Student: What surface does this nanobody cover on its target, the polymer-forming cytoskeletal protein from Enterobacterales?

The target is: MKIKLGSGSVSVNGVVYEGKGKIISILNNEVIIDGVVHGKAVALPEITVIVNGHVDSLHTELGNIIINGNAGMVKTASGDVSCENVSGNVESMSGNVNCKNVYGGVKTLSGNIYKE

The starting binder is: QVQLQESGGGLVQPGGSLRLSCAASGFTFDITEMSWVRQAPGEGREWVSSIILRGGKTYYDDSVKGRFTIARDNVKNTLYLLMDSLKSDDTAVYYCTTVYLDRARGRYKQVWGQGTQVTVSS

Here is the predicted structure of the unmutated complex.
């Protein structure tokens, strides 16, 4: 999972990180900010990420991602994503995406794209 | 089950102060943080401040640091936002939000209040 954070904060399984303008990566439950390990997420069946702010880009394979703001682009394999407006593309293999408006293209294999 | 209700918004002049409150019910044992998020008309949501319940560590967006103070009363299950030196740019609907562990699904779930309007105008 890789998030380019435009503004705001990121919560990973209930632990809050400040990462404005940084790249937040989650690998093997480790939270990595601009290449620096900041800790481990709580071990759960599924990683939940909540962004309070704007995301420039989101790429995820798995997880439950809630963006309380706009996204530049969203790409997911099977992770579920929720956000406000998307200025660019939304792509999904089997993950569900809930958003308001998508101003770019929408591609999906079997995932549902729900627009408000 | 989990419910949040904000209050304390209103009209205020630039340089003025307000105290927002968020009453919480039904979630006291599986939460780790509470936050304030605001939304101006026609804009996306903007994170304002968070408090970590264990230890009480606080975080602020740069735009409000030094002017806003987040606090929690554990006895009343109430989150506060003290807003000083208010500017027109602070005009927004302010939401209280938290996350709790949904044990049935093994994932954290986010809960939002209904919002309280803050308007800073002369």

Tutor: It covers a face of strands and adjoining loops, where hydrophobic V16, L44 and I50 lie among polar residues such as S11, T48 and N68 and the acidic E18, E46 and E84. Numbering is sequential along each chain, not by an antibody scheme. All structures and binding outcomes here are computed, and none comes from an experiment.

Student: What does R107Y do in the binder's CDR3?

Tutor: It is predicted to be neutral, so the parent sequence, our best so far, stays. Arginine forms a salt bridge with target E46 and rests against N64, while tyrosine only grazes E46 and T48. The bridge seems dispensable.

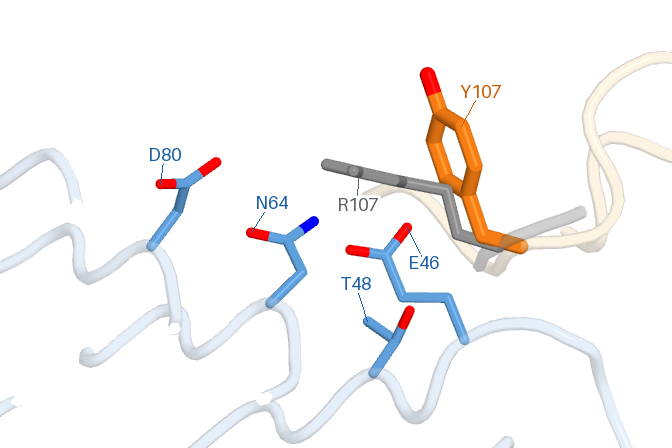
R107Y, with the old side chain gray, the new one orange, and target E46, T48 and N64 blue. Here and below, any dashes link polar atoms that lie close in one sampled model; the text goes by what most predictions agree on, which may be fewer bonds.

Student: And Y108L, next door?

Tutor: Predicted affinity is much lower. Tyrosine lies against target N13, G14, L44 and T48, with a backbone hydrogen bond to T48. The candidate has no reliable pose, but leucine may be too small to span that patch.

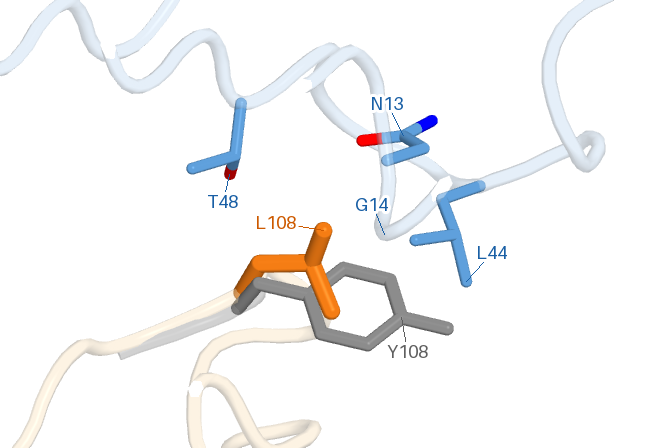
Y108L beside target N13, G14, L44 and T48.

Student: Suppose Y108L comes with T32L in CDR1?

Tutor: The pair is predicted to be strongly deleterious. Threonine hydrogen-bonds to the backbone of target G14, which a leucine side chain cannot do. The new contacts are uncertain, and Y108L alone could account for the loss.

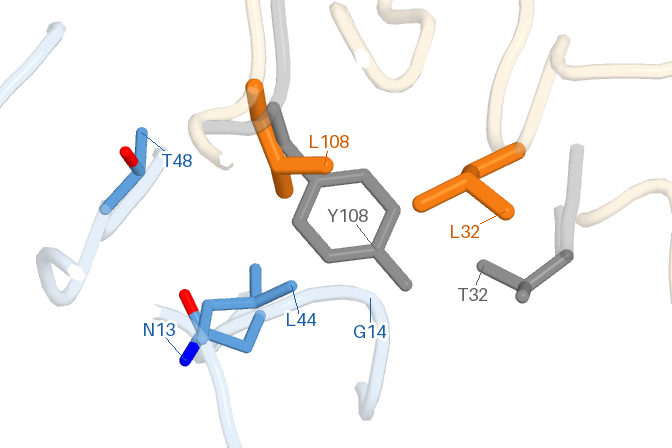
T32L and Y108L near target N13, G14, L44 and T48.

Student: What about T32F with R107Y?

Tutor: Predicted affinity is far lower, with no dependable placement. Since R107Y alone is neutral, suspicion falls on T32F, which trades the small polar partner of target G14 for a bulky ring.

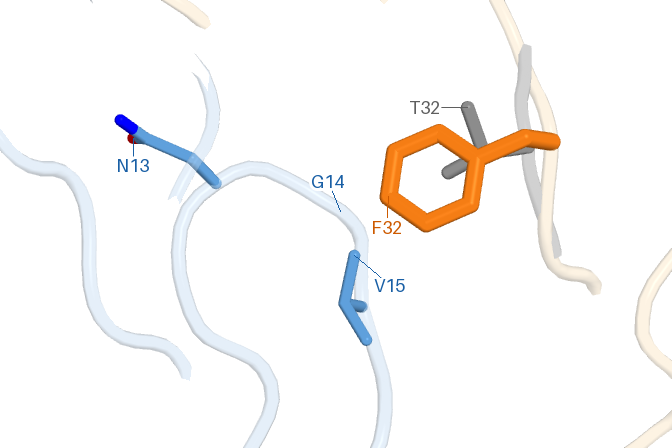
T32F beside target N13, G14 and V15.

Student: How does Y59E in CDR2 fare with Y108F?

Tutor: This candidate is predicted to be deleterious, and its pose is unclear. Binder Y59 lies against target E18, which glutamate might repel, while Y108F removes a hydroxyl. Either mutation could be responsible.

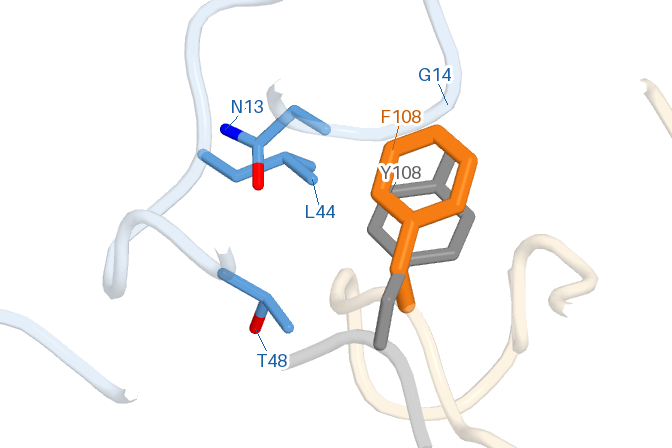
Y108F with target N13, G14, L44 and T48.

Student: And S35E in CDR1?

Tutor: It gives much lower predicted affinity. Serine just brushes target N52. Glutamate's contacts are unresolved, though a longer, charged side chain may be hard to accommodate there.

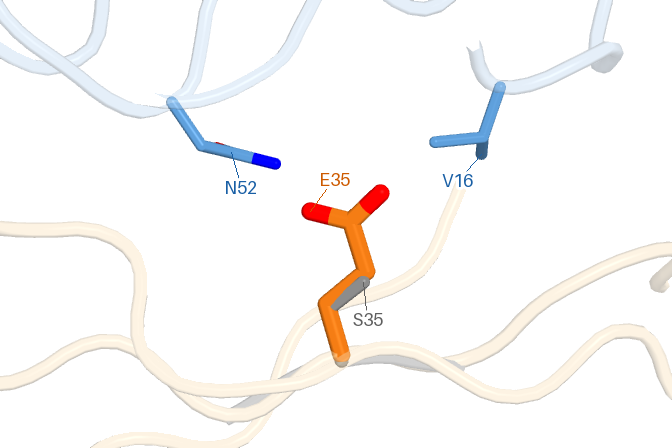
S35E near target V16 and N52.

Student: What happens with E33D in CDR1 plus L101F in CDR3?

Tutor: Together they are predicted to be highly deleterious. Binder E33 touches target V16, and binder L101 touches target L44. One side chain shortens and the other grows, but without a trustworthy pose the cause stays open.

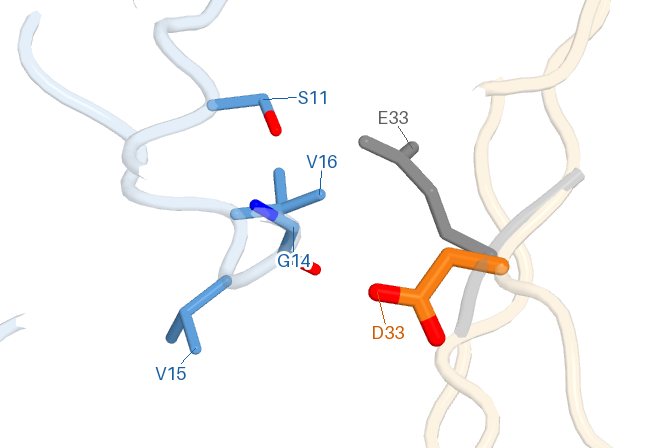
E33D near target S11, G14, V15 and V16.

Student: What if R107E reverses that arginine's charge?

Tutor: Predicted affinity is sharply lower. The geometry is uncertain, but an acid replaces the salt-bridge partner of target E46. Repulsion would explain why uncharged tyrosine is tolerated and glutamate is not.

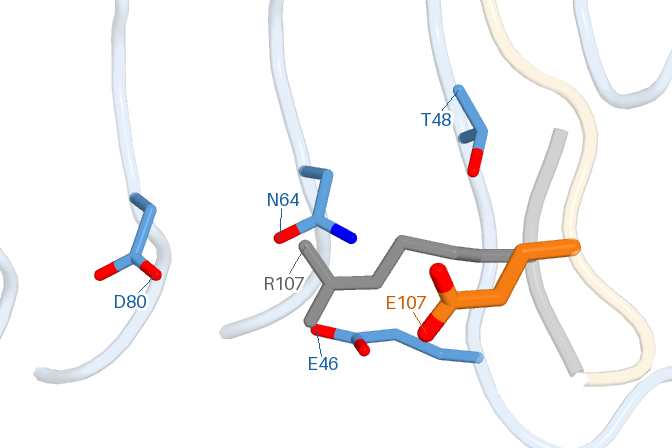
R107E with target E46, T48 and N64.

Student: How about Y59M?

Tutor: That is predicted to be beneficial, and the candidate becomes the parent sequence. Tyrosine contacts target E18, whereas methionine reaches both E18 and V16, perhaps because its flexible, nonpolar chain fits against valine. Elsewhere, binder R45 and Q110 gain hydrogen bonds to target N68 and N52 respectively, while binder I52 loses contact with V16.

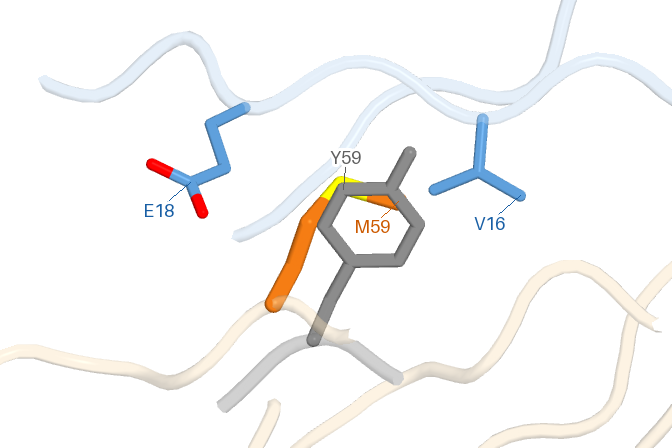
Y59M beside target V16 and E18.

Student: What do E33Y and the CDR3 mutation G106M do on that background?

Tutor: Predicted affinity is much higher, and both join Y59M in the parent sequence. Where glutamate meets only target V16, tyrosine covers S11, G14 and V16 and hydrogen-bonds to S11. At binder position 106, glycine skims target L44, P45 and E46, and methionine skims just the first two. Binder Q110 loses its bond to N52. The contacts point toward tyrosine's ring and hydroxyl, but no candidate isolates either mutation.

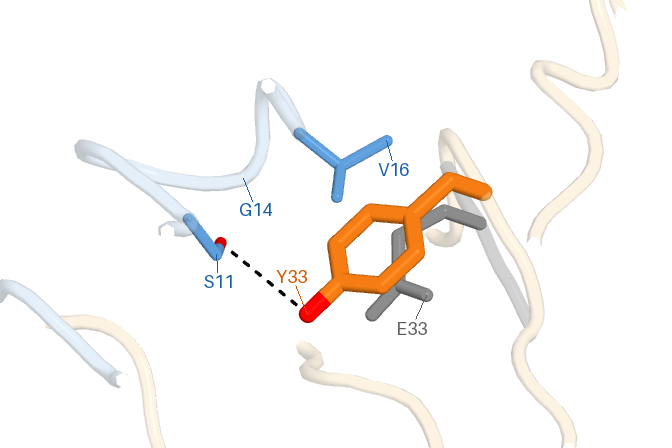
E33Y with target S11, G14 and V16.

Student: And Y108F as a single mutation?

Tutor: It is predicted to be strongly deleterious. Phenylalanine keeps target N13, G14 and L44 but loses T48, although binder Q110 regains its bond to N52. The hydroxyl appears to matter, possibly by helping seat the ring.

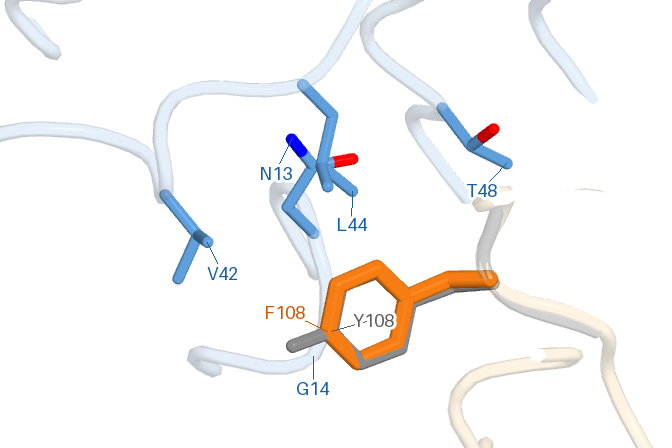
Y108F among target N13, G14, V42, L44 and T48.

Student: What about Y108T, which has a hydroxyl but no ring?

Tutor: Predicted affinity is far lower. Threonine retains target N13 and gives up G14, L44 and T48, suggesting that a hydroxyl is little use without tyrosine's reach.

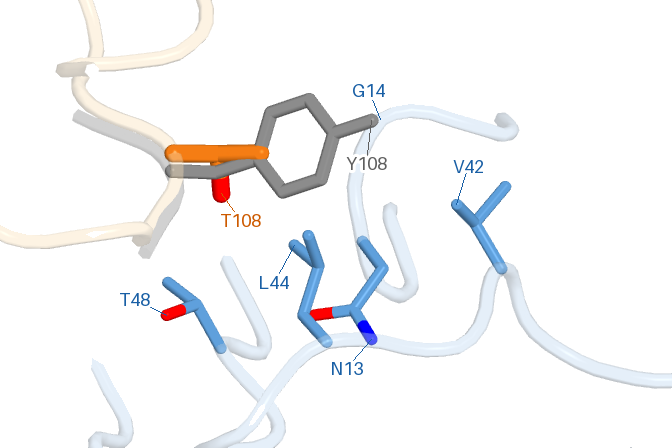
Y108T among target N13, G14, V42, L44 and T48.

Student: And M106F combined with Y108S?

Tutor: This candidate also has much lower predicted affinity, and it cannot be placed reliably. Binder M106 hardly meets target L44 and P45, so losing the broad packing of binder Y108 is the likelier cause, though the mutations are not separated.

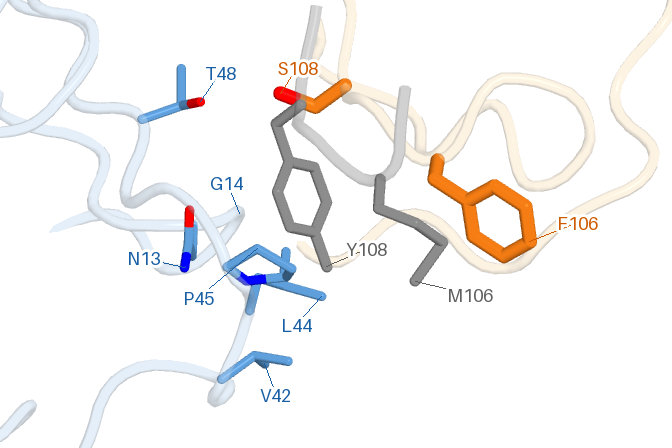
M106F and Y108S near target N13, G14, L44, P45 and T48.

Student: How does R107Y behave in the current parent sequence?

Tutor: Predicted affinity is again essentially unchanged, and arginine stays. The salt bridge to target E46 gives way to glancing contacts with L44, E46 and T48, so positive charge seems optional here.

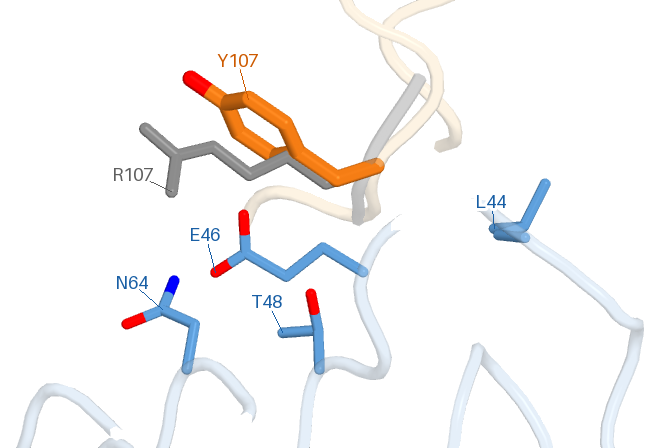
R107Y beside target L44, E46, T48 and N64.

Student: What about M106H with Q110V, both in CDR3?

Tutor: They are predicted to be severely deleterious. Binder M106 is peripheral, but Q110 lies on target I50 and hydrogen-bonds to N68. Valine's side chain cannot make that bond, although no clear pose emerges and histidine may contribute.

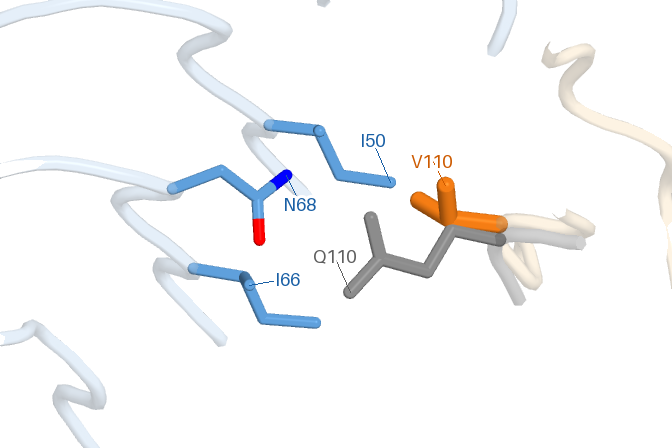
Q110V near target I50, I66 and N68.

Student: And Q110Y alone?

Tutor: Predicted affinity is much lower, with the new contacts undetermined. Tyrosine can hydrogen-bond, but its rigid ring may not reproduce glutamine's fit against target I50 and N68.

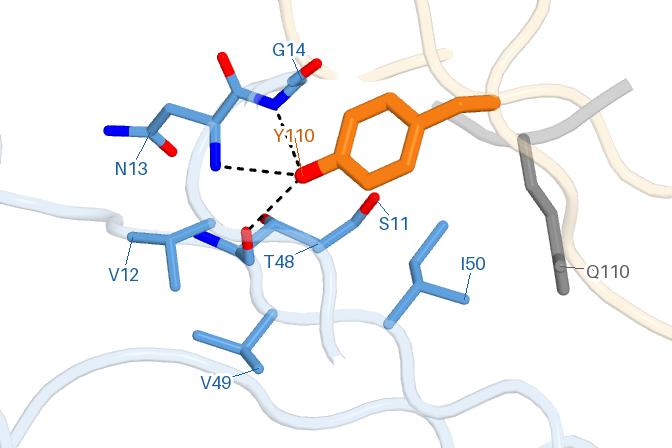
Q110Y with target S11, N13, G14, T48 and I50.

Student: What does L101F do by itself?

Tutor: It is predicted to be deleterious. Leucine scarcely reaches target L44 in this parent sequence, while phenylalanine presses against it. That added contact does not explain the loss.

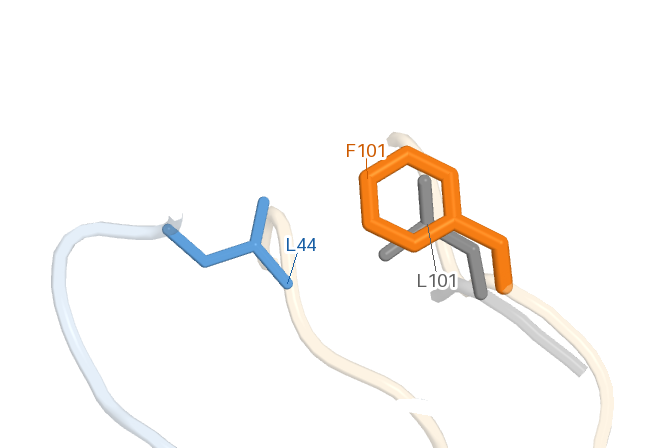
L101F beside target L44.

Student: How about V99N and Y108N in CDR3?

Tutor: Predicted affinity is far lower, and the pose is unreliable. Binder V99 normally meets target I50, and Y108 covers the patch around L44. Small polar amides probably suit these hydrophobic partners poorly, though each mutation's share is unknown.

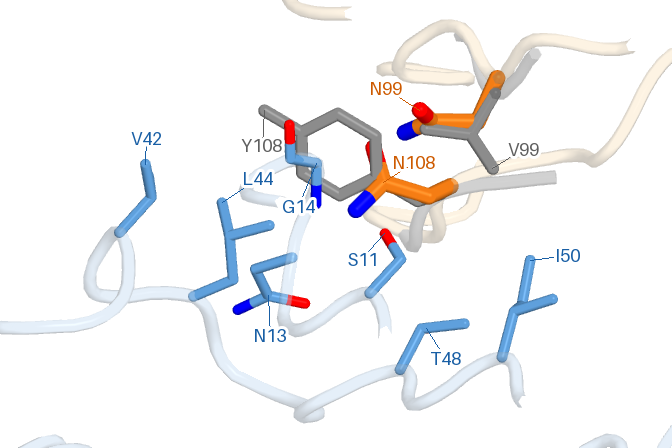
V99N and Y108N near target N13, G14, L44, T48 and I50.

Student: And Q110L?

Tutor: It is predicted to be strongly deleterious, with no settled pose. Leucine is close to glutamine in size and might suit target I50, but it lacks the amide that bonds to N68, which may be the important difference.

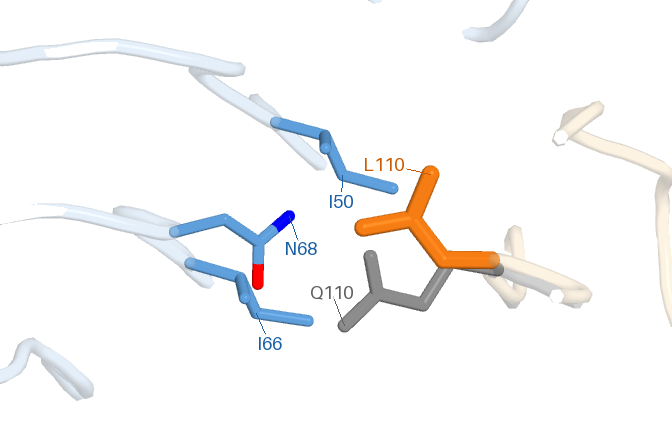
Q110L near target I50, I66 and N68.

Student: Which candidate is best overall?

Tutor: The one carrying E33Y, Y59M and G106M. Its predicted affinity is much higher than the starting binder's, and its interface is modelled with moderate confidence.

Its sequence is: QVQLQESGGGLVQPGGSLRLSCAASGFTFDITYMSWVRQAPGEGREWVSSIILRGGKTMYDDSVKGRFTIARDNVKNTLYLLMDSLKSDDTAVYYCTTVYLDRARMRYKQVWGQGTQVTVSS

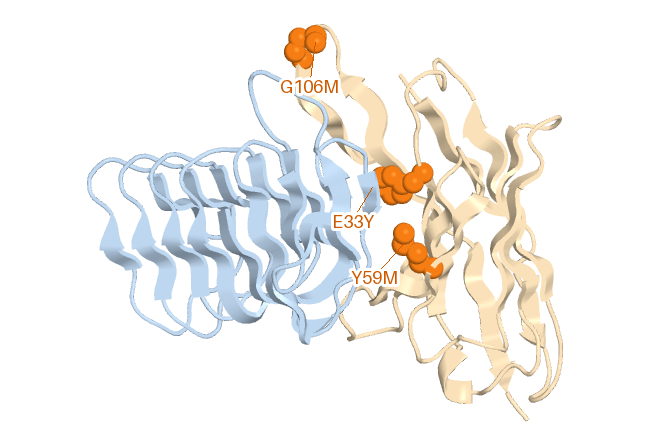
The final complex, with the target pale blue, the binder pale orange, and the E33Y, Y59M and G106M side chains as orange spheres.

Student: So what does this target want from a binder?

Tutor: In CDR3, the predictions favor tyrosine at 108, spanning target N13, G14, L44 and T48, and glutamine at 110, combining packing against I50 with a hydrogen bond to N68. Around target V16 they favor flexible, nonpolar M59 and probably aromatic Y33, whose benefit is seen only alongside M106.

Small, polar T32 at target G14 and hydrophobic V99 at target I50 look worth keeping, though that evidence comes from paired mutations. The binder's framework also contributes contacts, including W47 against target G8 and N52 and the R45 salt bridge to E84, but no candidate probes them.

Binder position 107 accepts arginine or tyrosine. The predictions disfavor glutamate there or at 35, phenylalanine at 101, and every replacement tried for Y108 or Q110, even the removal of Y108's hydroxyl alone.